Designing a minibinder against glycine cleavage system H protein

The target is glycine cleavage system H protein from Hymenolepididae.

Target sequence: MVCVRVISRFASYTRALPLLRVTNISTVQARFASDVRYTDEHVWVRRDGRIATVGITKTAADLYGDIMYLRLPNPGESFEKGDIIGNVESTKAASDICSPVSGKVESINQSLFANLRILNKTPESDGWLVKMELTSPKELNELMTEEEYKKYLKREQ

Starting binder sequence: DKAYYRREFRRLMEENPGDSFREIFLRGRAEVDRRFGPDADEERDMYYQVAHELRAENPDMPPAPQ

Predicted structure:
Amino acid sequence: MVCVRVISRFASYTRALPLLRVTNISTVQARFASDVRYTDEHVWVRRDGRIATVGITKTAADLYGDIMYLRLPNPGESFEKGDIIGNVESTKAASDICSPVSGKVESINQSLFANLRILNKTPESDGWLVKMELTSPKELNELMTEEEYKKYLKREQ
Amino acid sequence: DKAYYRREFRRLMEENPGDSFREIFLRGRAEVDRRFGPDADEERDMYYQVAHELRAENPDMPPAPQ
Repeated sequence: MVCVRVISRFASYTRALPLLRVTNISTVQARFASDVRYTDEHVWVRRDGRIATVGITKTAADLYGDIMYLRLPNPGESFEKGDIIGNVESTKAASDICSPVSGKVESINQSLFANLRILNKTPESDGWLVKMELTSPKELNELMTEEEYKKYLKREQ
Repeated sequence: DKAYYRREFRRLMEENPGDSFREIFLRGRAEVDRRFGPDADEERDMYYQVAHELRAENPDMPPAPQ
């Protein structure tokens, strides 16, 4: 029988991180990773634990046309749900971007400033805008699911 | 080359002092499309990057007509 001395380091790590002993954590994480919420202003939010990633939908990007300029907040800034966090200028419009949730900006997508076309081409993946540390996670329950957003889009045609 | 697109964008601004940023952007994009054709994604990407930088450098310029 192999006595795993690495267990002492693993056991110490496990004791320091008791949440790792919960066998159903991975199931909860999988559900959070698949949950994307939407606003009627065409903003999406993907939650991963305490961090929410925020961007514009493909519908918004298509409505804007070619995006010429993007202003984003600074890391460390805090916002309430509905606050203006940025601005988009495009060939068809200039629009404010309103936060879908309350939180503190953890990071911004620096890749957009090197290649702004990402925001037009893949706004719901590579074209994310900000990552925020949530201060009121329950606000996500007030937002539309993907199916509700799709019904909203059809109704607004 | 970014330096080329920066010079051309600035030339368009100087030649069209009443134009908004959007109007200048569209003029320059038309020149890129005419010179390099519809399949020149790298040239268009470079132009968009330059336009974004110049917009940030000229915050007082009107973003659109009206």

Every structure and binding effect described here is a prediction model's plausible estimate, and none has been measured.

The first mutant carries Q49E in helix 3 of the binder. The starting design cannot be placed reliably on the target, so Gln49 has no assignable partner. Predicted binding is essentially unchanged. The mutant's placement is also uncertain, and the starting design remains the running best.

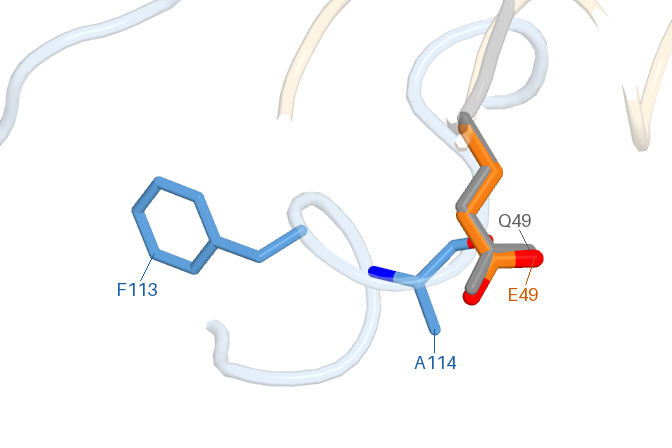
Q49E near target Phe113 and Ala114, with the old side chain in gray, the new one in orange and target residues in blue. Throughout, dashed lines are the polar contacts of just the one model drawn; only those that persist from model to model count as bonds in the text.

A51V+R55E enlarges Ala51 and reverses the charge of Arg55, two helix 3 residues whose contacts are likewise undefined. The pair is disfavored by the calculation. With no dependable model of either complex, contacts cannot explain why.

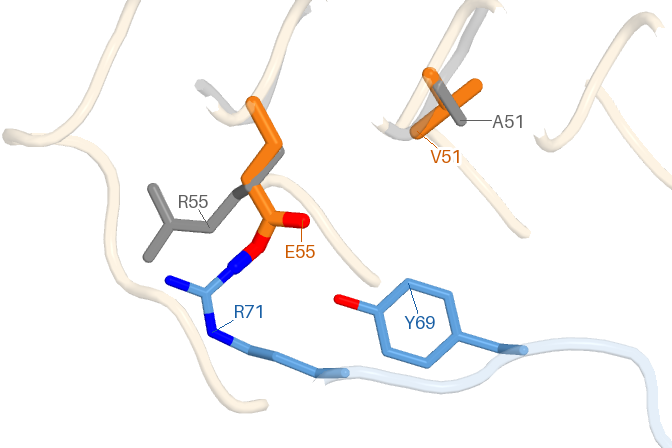
A51V+R55E near target Tyr69 and Arg71, with the old binder overlaid on the mutant's pose.

R22S+A64N shortens Arg22 in helix 2 and puts an amide in place of Ala64 in the C-terminal loop, neither of which has a known partner. This mutant is predicted to boost binding greatly and becomes the running best. A defined complex now appears: binder Ser22 nestles against target Met68 and Thr91, while binder Asn64 rests on target Ala93 and hydrogen bonds to the backbone of Ser90 and Ala94. The small serine may let helix 2 approach, and the amide may anchor the loop, but their contributions cannot be separated.

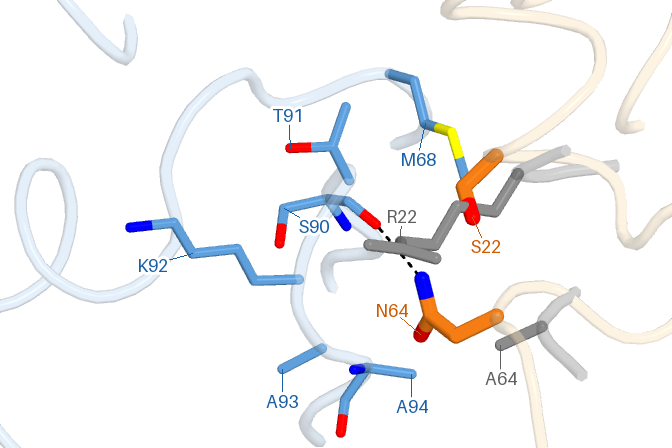
R22S+A64N with target Met68 and the stretch from Ser90 to Ala94.

D45H+Q49L alters helix 3, where Asp45 forms a salt bridge with target Arg117, and Gln49 touches target Ala114 and hydrogen bonds to its backbone. Predicted binding is sharply reduced, and the binder no longer has a clear position. Histidine lacks the negative charge and leucine's side chain cannot hydrogen bond, so either loss could be responsible.

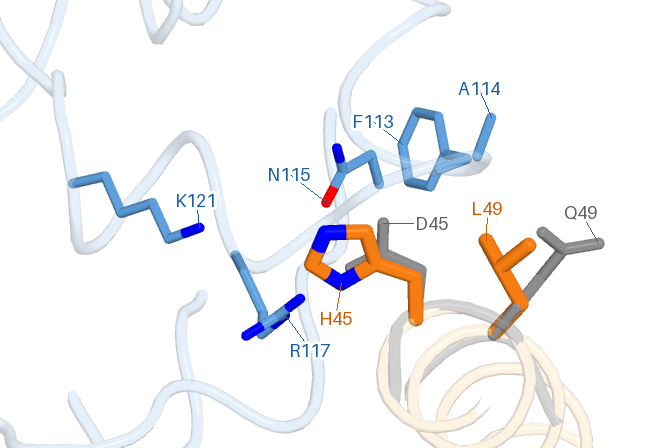
D45H+Q49L overlaid on the earlier pose, with target Phe113, Ala114, Asn115, Arg117 and Lys121.

In Y5H+R44I, the replaced residues are Tyr5 in helix 1, which has no consistent target contact, and Arg44 in helix 3, which lies against the equally positive target Arg117. The pair is predicted to stabilize the complex, and both mutations are carried forward. His5 makes no lasting contact either, whereas Ile44 still touches target Arg117. Relief of charge repulsion is the likely benefit, although R44I is not tested alone. The gain comes even though binder Arg29 loses its salt bridge with target Asp66 and ends up near Arg117.

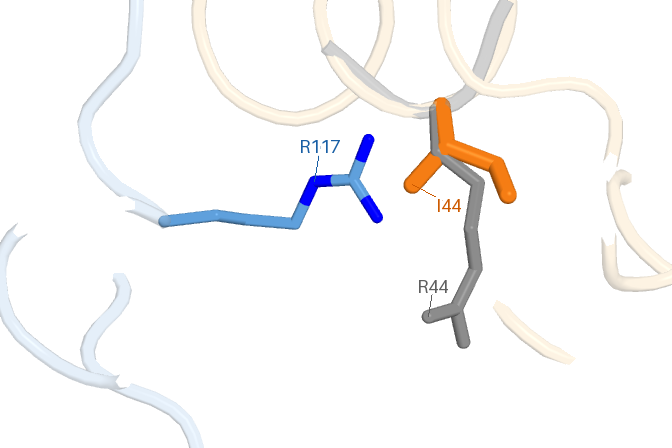
R44I beside target Arg117.

Next comes L26S+R55Y. Leu26 in helix 2 touches target Thr91, while binder Arg55 lies along target Tyr69 and forms a salt bridge with Glu89. The calculation strongly disfavors this mutant and finds no convincing arrangement of the two proteins. Serine offers little nonpolar surface and tyrosine has no positive charge, so the hold of both helices may suffer.

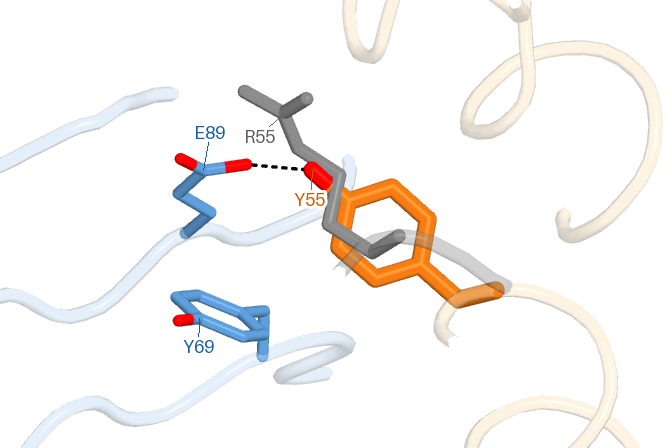
R55Y with target Tyr69 and Glu89.

D45W+Y48F changes two helix 3 neighbors of target Arg117: Asp45 pairs with its charge, and Tyr48 leans against it. The combination is predicted to be highly deleterious, leaving the binding geometry unresolved. A bulky indole cannot replace a salt bridge, and the result echoes the earlier mutant lacking Asp45, though removal of the Tyr48 hydroxyl may matter too.

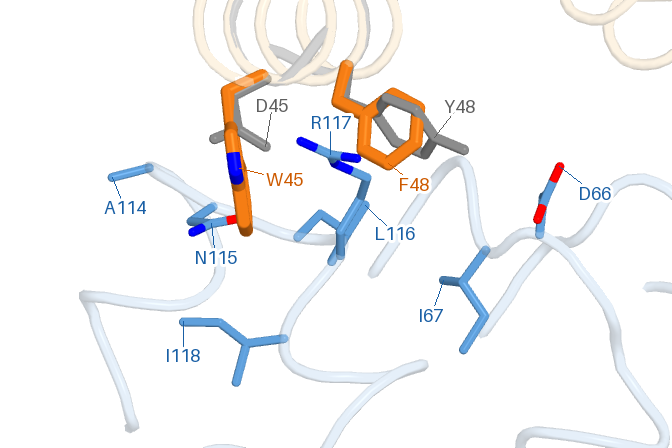
D45W+Y48F overlaid on the earlier pose, with target Asp66, Ile67 and Ala114 through Ile118.

P63V replaces the binder's loop proline that rests on target Glu89. It is predicted to be about neutral, and the running best keeps Pro63. Val63 touches the same glutamate, and binder Asn64 picks up a hydrogen bond to the backbone of target Thr91. A compact nonpolar side chain seems sufficient here, even without the proline ring.

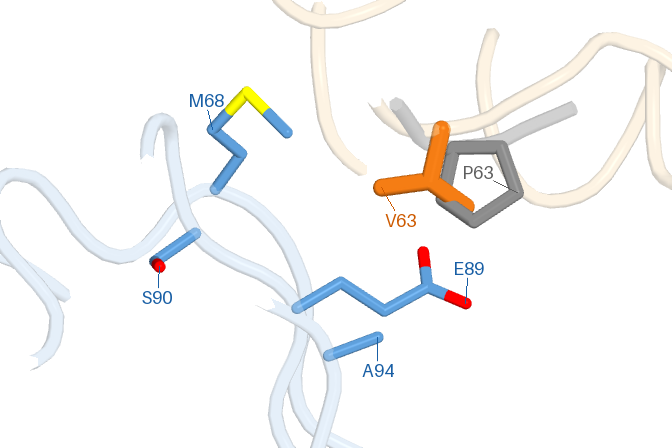
P63V with target Met68, Glu89, Ser90 and Ala94.

L26Y+P63L enlarges both Leu26, which contacts target Thr91, and Pro63, which contacts target Glu89. It is predicted to diminish binding greatly. Yet Tyr26 touches and hydrogen bonds to target Asp66 and Thr91, Leu63 reaches target Met68 as well as Glu89, and binder Phe25 and Tyr48 also engage Asp66. The cost may lie elsewhere: binder Ser22 leaves target Met68, Phe25 leaves target Thr91, and binder Asp41 loses its salt bridge with target Arg117. The added bulk probably shifts the binder, and new contacts need not repay those they displace.

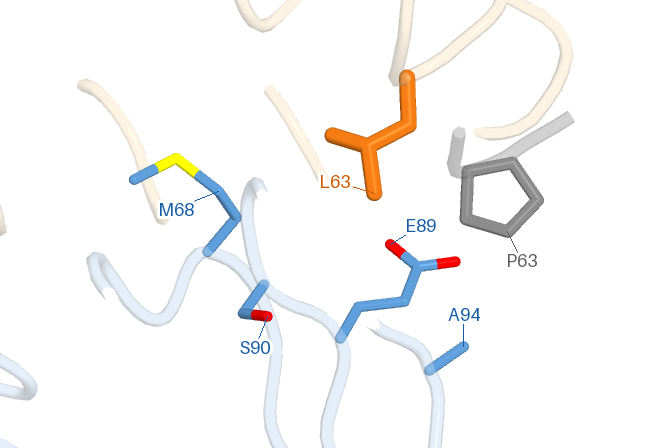
P63L with target Met68, Glu89, Ser90 and Ala94.

Y48W+Q49E acts on adjacent binder residues, Tyr48 against target Arg117 and Gln49 hydrogen bonded to the backbone of target Ala114. Predicted binding is much reduced. Trp48 spreads over target Asp66, Leu116 and Arg117 and hydrogen bonds to the Ile67 backbone, while binder Arg29 moves from target Arg117 back to a salt bridge with Asp66. Glu49, however, only grazes target Phe113 and Ala114. Glutamate cannot donate a hydrogen bond as glutamine does, which may matter now that there is a defined interface, unlike in the first mutant. The larger ring could also contribute.

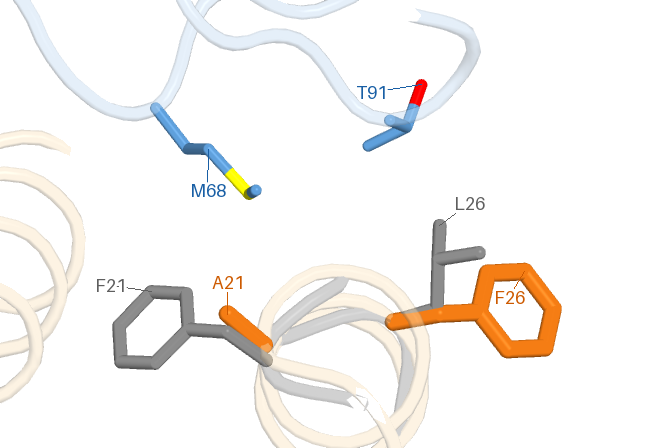
L26F+F21A overlaid on the earlier pose, with target Met68 and Thr91.

F21A+L26F belongs just before Y48W+Q49E in the order of testing and starts from the same running best. It alters helix 2, where Phe21 covers target Met68 and Leu26 meets target Thr91. The pair is predicted to destabilize the complex severely, and no reliable placement remains. Alanine probably leaves the methionine uncovered, while a rigid ring at position 26 may fit less well than leucine.

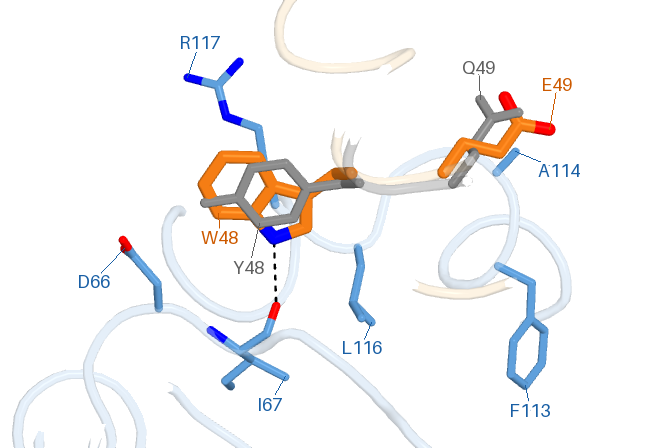
Y48W+Q49E with target Asp66, Ile67, Phe113, Ala114, Leu116 and Arg117.

H52V replaces a helix 3 histidine that contacts target Tyr69 and Phe113 and hydrogen bonds to the backbone of Leu70. This single mutation is heavily disfavored by the calculation. Val52 merely brushes target Met68, Tyr69 and Leu116, and new contacts from binder Phe25 and Tyr48 to target Asp66 do not compensate. Valine appears too short for this aromatic site and has no polar group to offer the backbone.

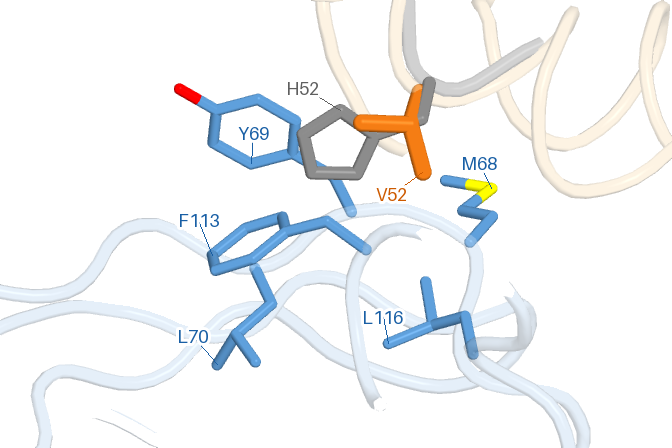
H52V among target Met68, Tyr69, Leu70, Phe113 and Leu116.

With N64K, lysine replaces the loop asparagine that sits on target Ala93 and bonds to the backbone of Ser90 and Ala94. A large reduction in binding is predicted. Lys64 makes only glancing contact with target Lys92, Ala93 and Ala94. Binder Ser22 and Pro63 also part from target Thr91 and Glu89, respectively, and binder Gln49 loses its hydrogen bond to target Ala114. Such scattered losses suggest that the short amide helps hold the whole binder in register.

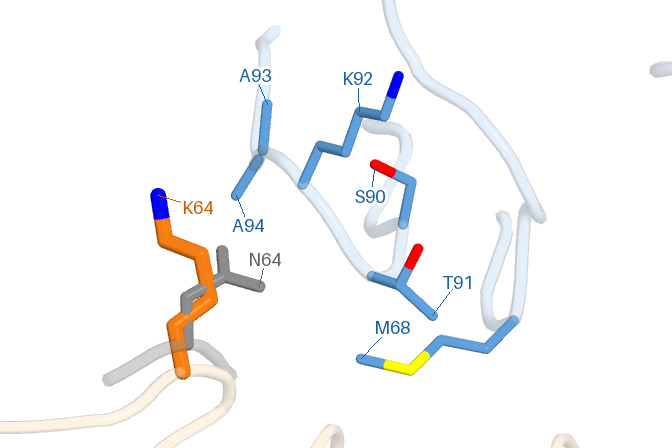
N64K with target Met68 and Ser90 through Ala94.

F21N+R55Y substitutes binder Phe21, the partner of target Met68, and binder Arg55, the partner of target Tyr69 and Glu89. The result is predicted to be strongly deleterious, with no trustworthy docking of the binder. Polar asparagine is probably a poor match for methionine, and tyrosine again removes a salt bridge, but neither effect is isolated.

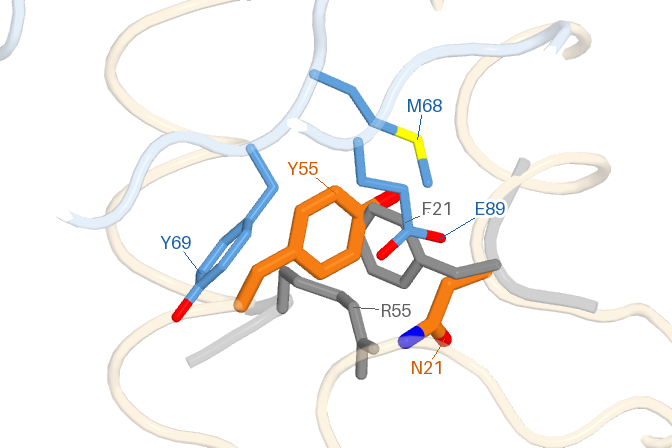
F21N+R55Y with target Met68, Tyr69 and Glu89.

A56E lengthens a helix 3 alanine that only just reaches target Tyr69. Predicted binding is improved, and Glu56 joins the running best. The new side chain lies against that tyrosine. No salt bridge appears, so the benefit plausibly comes from longer reach, with the glutamate's methylene groups supplying surface that alanine lacks.

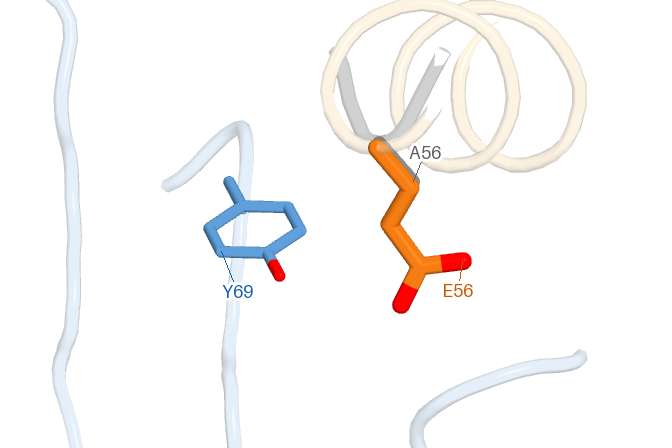
A56E beside target Tyr69.

Y48F+P63L removes the hydroxyl from Tyr48, next to target Arg117, and enlarges Pro63, next to target Glu89. Together they are predicted to diminish binding substantially. Both contacts survive, and Phe48 also touches target Asp66. However, binder Asn64 loses its hydrogen bond to target Ser90 and its contact with Ala93, and binder Ser22 separates from target Thr91. Leucine may disturb the loop where the smaller valine does not, although a cost from the missing hydroxyl cannot be excluded.

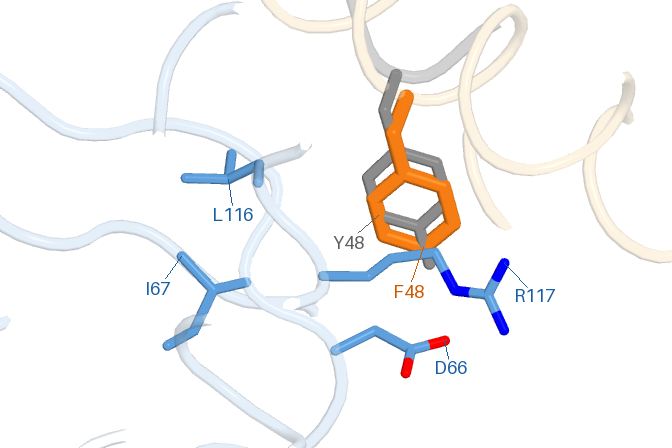
Y48F with target Asp66, Ile67, Leu116 and Arg117.

L26H+E56R exchanges the leucine on target Thr91 and the glutamate on target Tyr69. The calculation disfavors the pair by a wide margin. Arg56 still meets the tyrosine, but His26 has no persistent partner and binder Gln49 loses its hydrogen bond to target Ala114. Binder Phe25 and Tyr48 gain contacts with target Asp66, binder His52 reaches target Leu116, and binder Arg29 escapes target Arg117, all without rescuing the result. Lost nonpolar contact at position 26 is one likely cause, and the charge reversal may add to it.

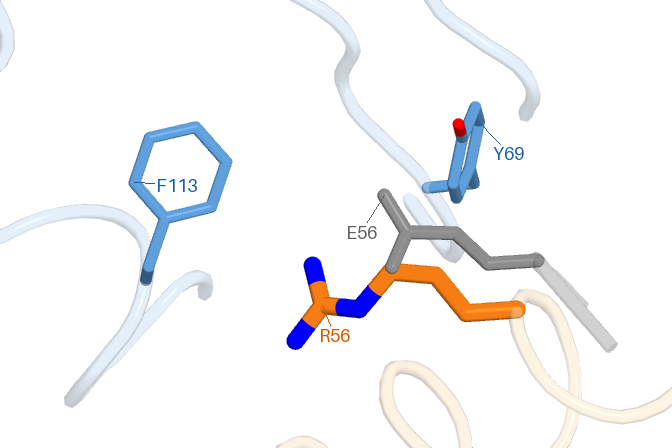
E56R with target Tyr69 and Phe113.

H52R puts arginine in place of the histidine that touches target Tyr69 and Phe113 and bonds to the Leu70 backbone. It is predicted to destabilize the complex. Arg52 keeps both aromatic contacts, and binder Tyr48 gains one with target Leu116, but the backbone hydrogen bond is gone. The penalty is milder than with valine, which suggests that both the packing and the hydrogen bond of histidine count.

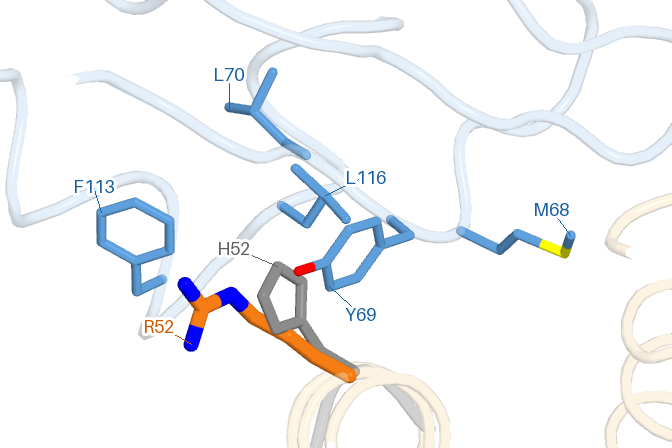
H52R among target Met68, Tyr69, Leu70, Phe113 and Leu116.

The best design overall is Y5H+R22S+R44I+A56E+A64N, which has a confidently modeled interface and far better predicted binding than the start.

Final binder sequence: DKAYHRREFRRLMEENPGDSFSEIFLRGRAEVDRRFGPDADEEIDMYYQVAHELREENPDMPPNPQ

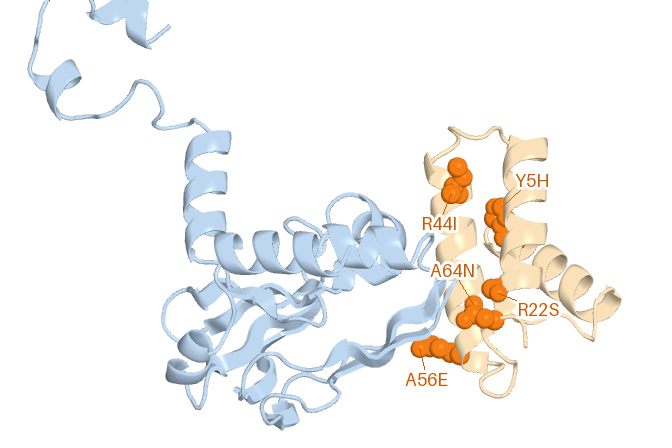
The whole final complex, with the target in pale blue, the binder in pale orange and side chains that differ from the start as orange spheres.

Against this target, the predictions favor a binder whose helix 2 covers target Met68 and Thr91 with aromatic Phe21 and Phe25, a small Ser22 and an aliphatic Leu26. Around target Arg117, they favor the binder's acidic Asp41 and Asp45, its Tyr48, and an uncharged residue such as Ile44. Farther along helix 3, Gln49 and His52 supply hydrogen bonds to the target backbone, Arg55 pairs with target Glu89, and His52, Arg55 and Glu56 gather around target Tyr69. In the binder's loop, the preference is for compact proline or valine at position 63 and asparagine at 64, whose amide reaches the backbone of target Ser90 and Thr91 in the final model.

The predictions argue against placing positive charge at binder position 44, giving up the salt bridges or backbone hydrogen bonds, shrinking Phe21, putting polar or aromatic residues at 26, or adding bulk at 63. Most of these cautions rest on paired mutations, so the firmest advice comes from the single ones: keep His52 and Asn64, and prefer glutamate to alanine at position 56.